A tyrosine on a beta strand marked the site on this target, an OmpA-like domain-containing protein from Paraburkholderia. A 64-residue minibinder was modelled against that strand and its neighbours. All structures and binding effects described here were computed, not measured.

Target sequence: MSFRYRTLVAVLSLCAGLCGPVFAEQSINAVAKHRPSSTGCRFVEHVELQLPFNTIALSKDNRLSIEKAVKETKKWPDVRIQAIVIAGAYIGERDLDILQDRRGEVVKGYLRKLGIPSADIYVEPKTLTDVFAQKLPDGSTRVSQIEIELSPICKGSCEWMCDDPRLWPPTTPTNP

Starting binder: KRFDLVYSEEIQLPDGINLIIKIFKVRNTLRIELNFERDGKPLLARSKTVFEGEDFDIRDILSR

Backbone model:
Amino acid sequence: MSFRYRTLVAVLSLCAGLCGPVFAEQSINAVAKHRPSSTGCRFVEHVELQLPFNTIALSKDNRLSIEKAVKETKKWPDVRIQAIVIAGAYIGERDLDILQDRRGEVVKGYLRKLGIPSADIYVEPKTLTDVFAQKLPDGSTRVSQIEIELSPICKGSCEWMCDDPRLWPPTTPTNP
Amino acid sequence: KRFDLVYSEEIQLPDGINLIIKIFKVRNTLRIELNFERDGKPLLARSKTVFEGEDFDIRDILSR
């Protein structure tokens, strides 16, 4: 276990300063599409929200983003949905503990309105350092203070979802 | 409800870099947080949610 961690992190440390912002690029080749393995597939809807500094209110766009993510979870058969909420405040904001608390309550309230029971909503405060901030050309700072992840609640493992044909239709062969 | 911290480790890497690994449990899911620091200053932060009992690769977390 620790050997695998050290090897992987050492490689990433060497590449961290030299790799550009190049994301993994999909091959354009007509290659057969792959499916997630039955042991490694994941079902998570992820939302990041940006708020004006020192505010707690969800904008219309923020509410639509949450609603869209919750709607996507309705495609998951036979599961309840849990929500984890990272209620963040950036170190450049004022009264961080208050912002974290109030933002968490506002997001939780909206998730409840969308049908996720309070018992299935988990909220964690987070202080966001400059590593989470993006400086814009106009000199302002952008940060996503709120992160929401929606995932299925299964009776035991959710591994069965990885092989469910309602979610993973058969791969169509490419023409030879 | 709050997350349940079930694993925490700090690993010292070359060039004075520290990796702080935290794993939180929420029902059947784990939230994995990786924080890289040098001299107490944050360099990089990544996180990912996986299902309990699944294998995961730290490289997959960093590519997100």

The tyrosine, target Y122, lay against binder K1, F3, V26 and R27. Each trial mutated the baseline, the best design up to that point.

## Trial 1: positions 9 and 27

The first variant was E9->M + R27->L. Binder E9 had no steady contact. R27, in a loop, formed a salt bridge with target D120, hydrogen-bonded to Y122 and packed against I153, close to the like-charged R80. The predicted effect was to reduce binding. No reliable pose emerged, possibly because leucine could not supply arginine's polar bonds.

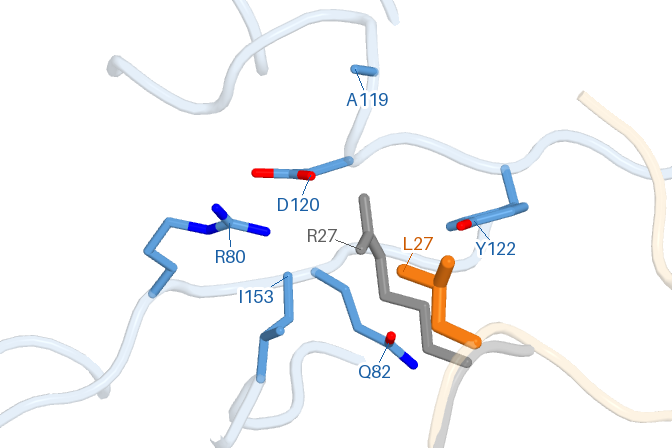
R27->L overlaid on the baseline pose near target D120, Y122 and I153, with the old side chain gray, the new one orange and target residues blue. Only one of the repeated predictions is pictured each time, with dashes for its possible hydrogen bonds; the discussion ignores those that don't recur across predictions.

## Trial 2: positions 27, 50 and 51

R27->N + V50->I + F51->P altered the same arginine and the binder's fourth strand, where V50 grazed target R42 and F51 rested against target F43, P152 and C158. Predicted binding went down, and the complex could not be modelled confidently. Asparagine may have been too short to reach target D120, and proline tends to disrupt strands.

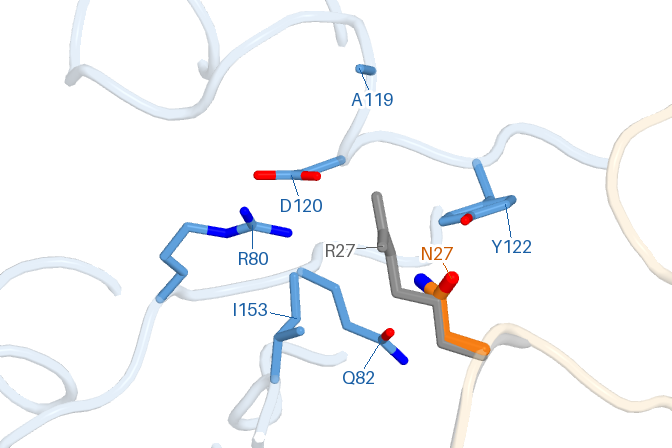
R27->N overlaid on the baseline pose near target R80, D120 and Y122.

## Trial 3: positions 45 and 51

A45->L + F51->I changed a small residue touching target F132 and the ring beside target F43. The model rated this binder inferior to the baseline and left its placement uncertain. Crowding at position 45 or loss of the ring could each have been responsible.

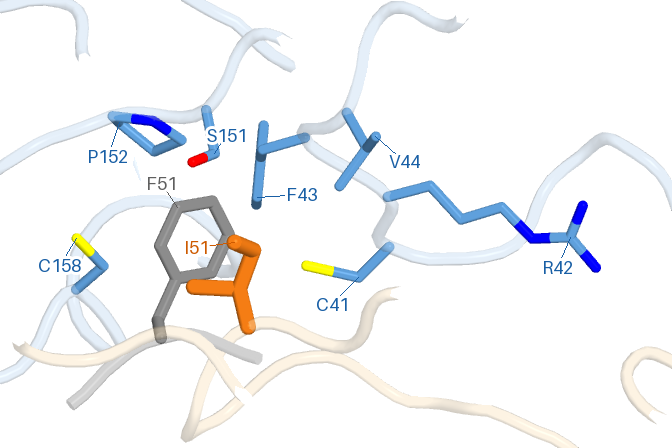
F51->I near target F43, P152 and C158.

## Trial 4: positions 27 and 28

R27->H + N28->T replaced the arginine and its neighbour, which hydrogen-bonded to the backbone of target C154 and G156. The variant behaved in the model as a compromised binder, with no dependable pose. The shorter side chains plausibly failed to preserve the loop's polar contacts.

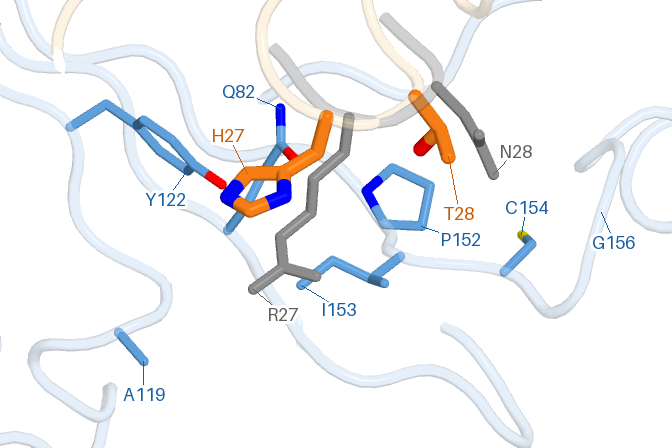
R27->H + N28->T overlaid on the baseline pose near target Y122, C154 and G156.

## Trial 5: positions 54 and 55

E54->Q + D55->N neutralized two loop acids. E54 formed a salt bridge with target R42, while D55 brushed target T39 and R42. The predicted effect on binding was essentially nothing. In a shifted pose, Q54 hydrogen-bonded to the backbone of target C41, perhaps offsetting the lost bridge, and N55 grazed target F23. The baseline stayed.

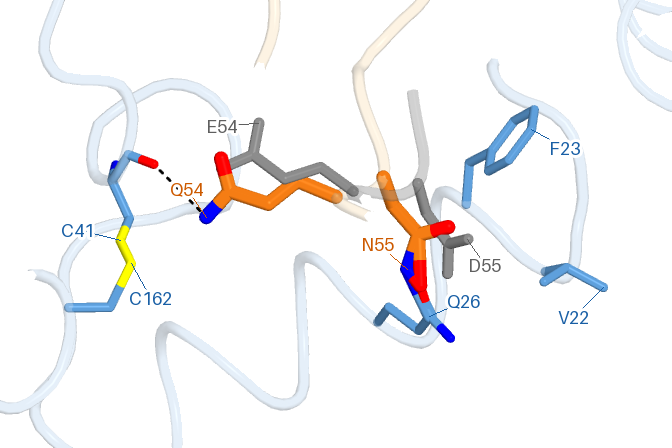
E54->Q + D55->N near target F23 and C41, with the old binder overlaid on the new pose.

## Trial 6: positions 24 and 56

F24->Y + F56->L changed a strand residue and a loop residue, neither in steady contact with the target. Predicted binding went up, and both mutations entered the baseline.

The pose shifted, with Y24 just reaching target E124 and L56 settling against target L8 and L12. Binder I23, L34 and I58 gained contacts with target L8, L12 and C15, respectively, although N28 lost its bond to target C154. Burial of this hydrophobic helical face probably drove the gain.

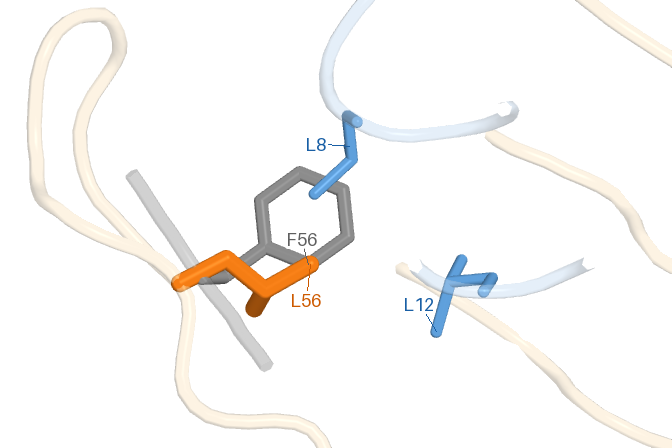
F56->L near target L8 and L12, with the old binder overlaid on the new pose.

## Trial 7: positions 17, 34 and 56

In I17->L + L34->M + L56->T, binder I17 had no steady partner, L34 touched target L12, and L56 touched target L8 and L12. The mutations were predicted to leave the binder inferior to the baseline. None of the new residues held a contact, the pose moved, and binder L13, I23 and I58 lost their helix contacts. Small, polar threonine was probably a poor match for that nonpolar surface.

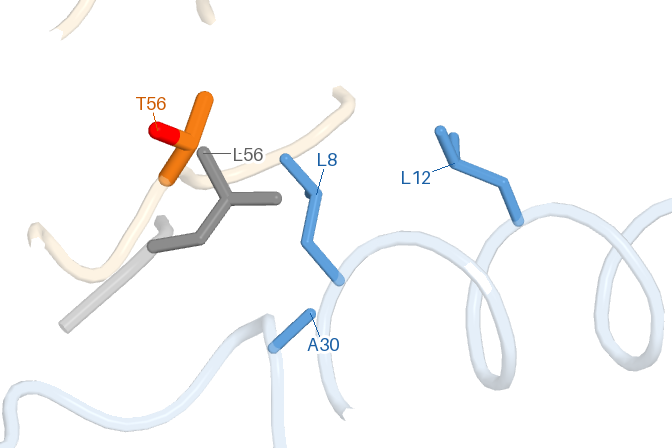
L56->T near target L8 and L12.

## Trial 8: positions 7 and 59

Y7->L + R59->I replaced a strand tyrosine lying on target V9 and a helix arginine with no steady contact. The variant was modelled as a compromised binder. L7 reached target Y5 as well as V9, and I59 found no partner. Indirect losses may have mattered more: binder K1 lost its bond to the target A119 backbone, and I23 left target L8.

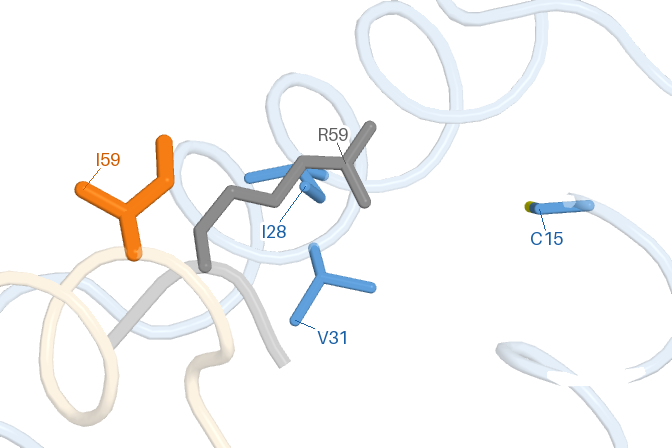
R59->I near target C15, I28 and V31.

## Trial 9: positions 3 and 23

F3->L + I23->L came next. Binder F3 lay against target I84, I86, Y122 and E124, with a backbone hydrogen bond to E124, and I23 touched target L8. The computed effect was to improve binding, so both mutations were kept.

L3 retained those contacts except I86, while L23 added target Y5. Binder R27 gained a hydrogen bond to target Q82, and I58 left target C15. The leucines may have fitted better, although their contributions could not be separated.

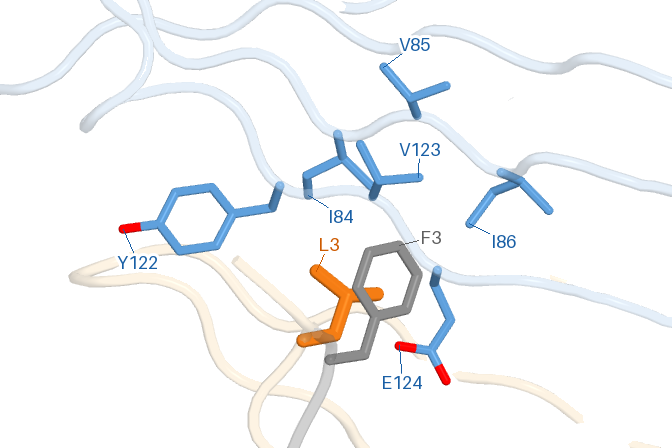
F3->L near target I84, I86, Y122 and E124.

## Trial 10: positions 25 and 53

K25->I + G53->H changed a strand lysine and a loop glycine, both without steady target contacts. Predicted binding fell. I25 remained unengaged, H53 met target E159 and C162, and the pose shifted, with binder F51 trading target C158 for S151. Replacing glycine may have strained the loop, but the contacts gave no clear explanation.

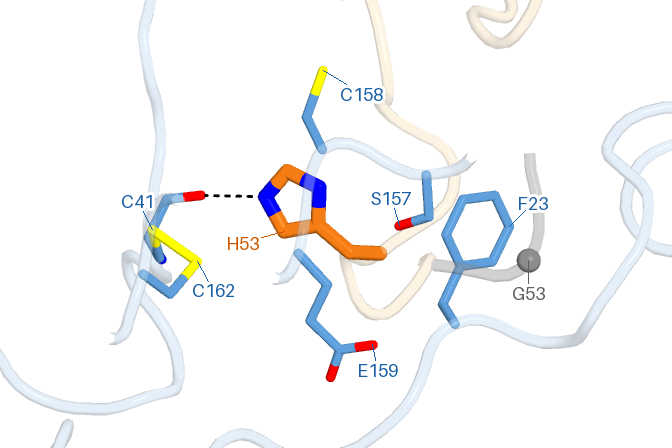
G53->H near target E159 and C162, with the old binder overlaid on the new pose.

## Trial 11: positions 30 and 31

L30->V + R31->M altered the binder's third strand. L30 touched target Y5, while R31 lay on target I86 and formed salt bridges with E147 and E149, near the like-charged K126. The binder was predicted to be far inferior to the baseline.

V30 lost its contact, M31 kept only target I86, and binder R27 lost its bond to target Q82. Leaving the glutamates without their positive partner was the likeliest cause, though the shorter valine may have contributed.

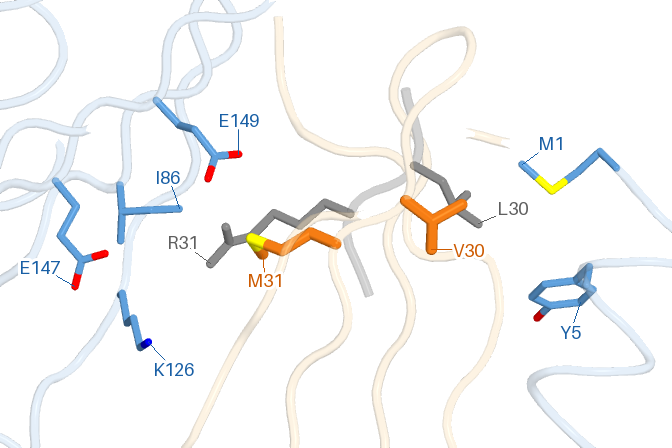
L30->V + R31->M near target Y5, I86, E147 and E149.

## Trial 12: positions 4, 10 and 42

In D4->P + E10->K + P42->E, binder D4 and E10 had no steady contacts, and P42 rested on target T129 and V131. The variant behaved computationally as an improved binder and became the baseline.

P4 packed against target Y122, K10 stayed unengaged, and E42 hydrogen-bonded to target T129 while still touching V131. Binder F51 also exchanged target C158 for F43. Either proline's fit against the tyrosine ring or the new hydrogen bond could have helped.

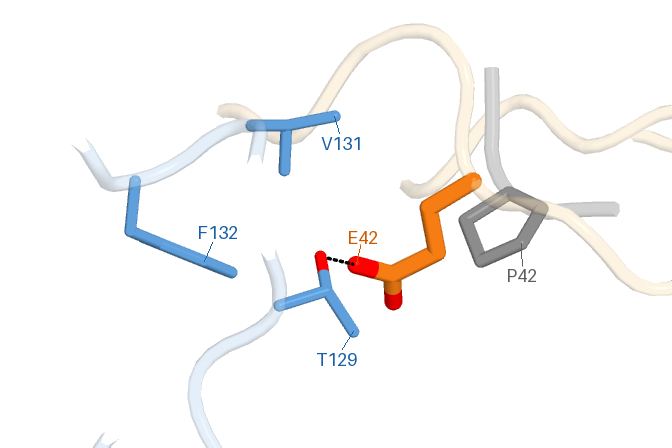
P42->E near target T129, V131 and F132.

## Trial 13: positions 27 and 44

R27->Y + L44->F replaced the arginine that engaged target Q82, D120 and I153, and a leucine grazing target V131. The predicted result was reduced binding. Y27 packed against target Q82, Y122 and I153 and hydrogen-bonded to D120, while F44 still only grazed V131. The pose shifted, and binder V6, Y7 and I21 left the target helix. A neutral hydrogen bond may not have made up for the salt bridge.

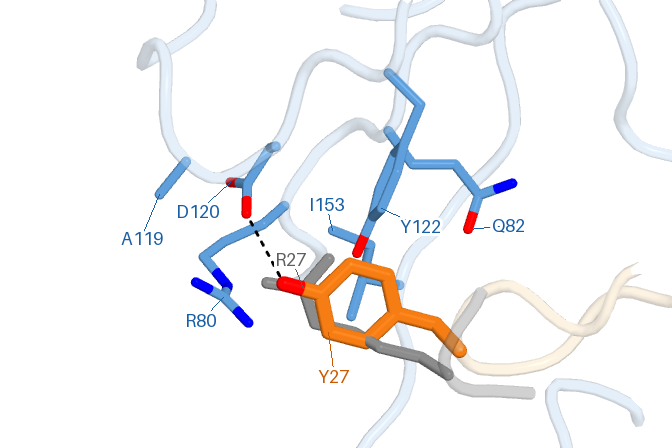
R27->Y near target Q82, D120, Y122 and I153.

## Trial 14: positions 23 and 42

L23->M + E42->Y changed the leucine then touching target Y5 and V9 and the glutamate bonded to target T129. Binding went down in the prediction. M23 touched target L8 instead, and Y42 packed on target T129 and V131 without the hydrogen bond. Either the altered packing or the missing bond could account for the decline.

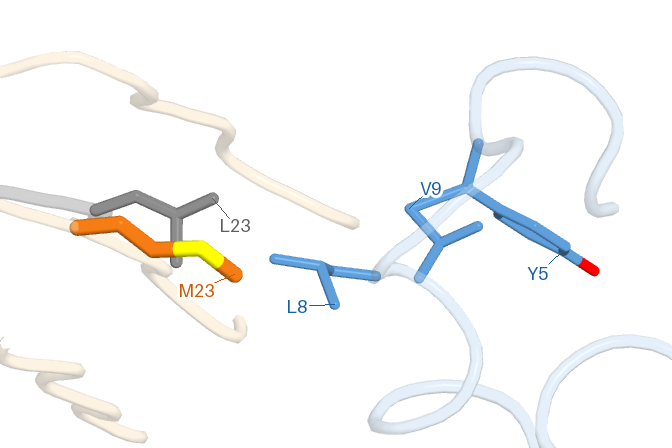
L23->M near target Y5, L8 and V9.

## Trial 15: positions 4 and 36

P4->R + F36->I replaced the proline on target Y122 and a strand phenylalanine on target A16. The resulting binder was expected to be inferior to the baseline. Neither new residue held a contact, and binder F51 moved from target F43 to V44 and S151. The loss of nonpolar packing at separate sites probably explained the result.

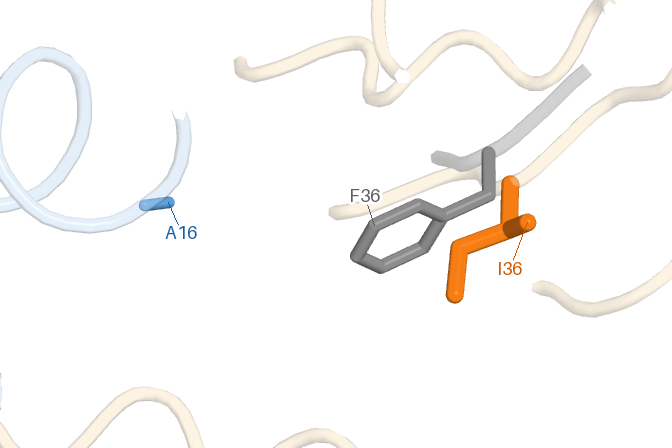
F36->I near target A16.

## Trial 16: positions 3 and 29

L3->M + T29->V changed the leucine against target I84, Y122 and E124 and a threonine hydrogen-bonded to target Q82. The variant was modelled as an improved binder, and both mutations were kept.

M3 preserved the leucine's contacts, while V29 lightly touched target V44, Q82, I84 and S151. As the pose shifted, the binder V26 backbone bonded to target Q82, and binder R2 and T49 packed against target E124 and E149, respectively. These gains presumably outweighed the losses, which included the T29 hydrogen bond and that between binder N28 and target G156.

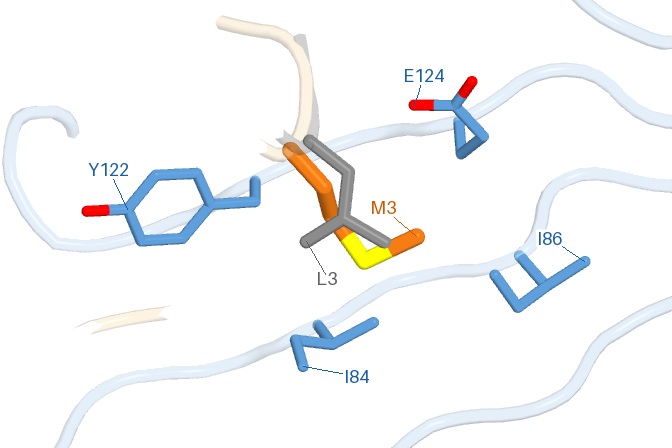
L3->M near target I84, Y122 and E124.

## The resulting design

The best design carried F3->M + D4->P + E10->K + I23->L + F24->Y + T29->V + P42->E + F56->L. Its interface was modelled with confidence, and its predicted binding was far better than that of the starting binder.

Final binder: KRMPLVYSEKIQLPDGINLIIKLYKVRNVLRIELNFERDGKELLARSKTVFEGEDLDIRDILSR

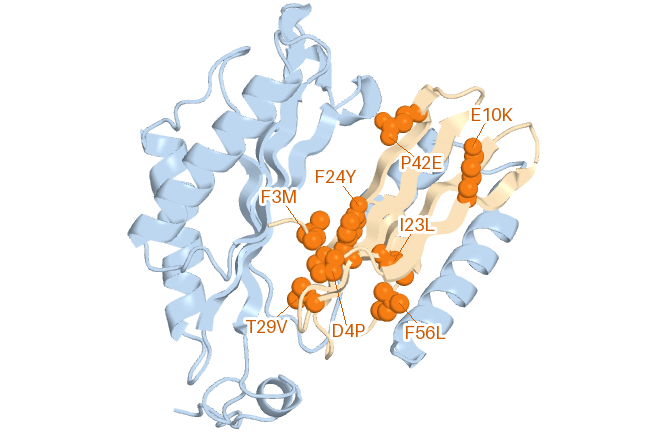
The final complex, with the target pale blue, the binder pale orange and side chains differing from the start as orange spheres.

Because mutations always came in groups, the preferences at single positions remained inferences. The predictions favored arginine at binder positions 27 and 31, facing target D120 and the E147/E149 pair. Around target I84 and Y122, they favored methionine or leucine at position 3 and proline at 4, with the backbone of binder residues 1 and 3 bonded to the target strand. Along the target helix bearing Y5, L8 and L12, they favored leucines at positions 23, 30, 34 and 56. Phenylalanine at 51 suited target F43 and P152, and glutamate at 42 offered target T129 a hydrogen bond.

The changes to avoid, by these predictions, were replacing either arginine, removing the ring at position 51, and putting smaller or polar side chains against the hydrophobic helix.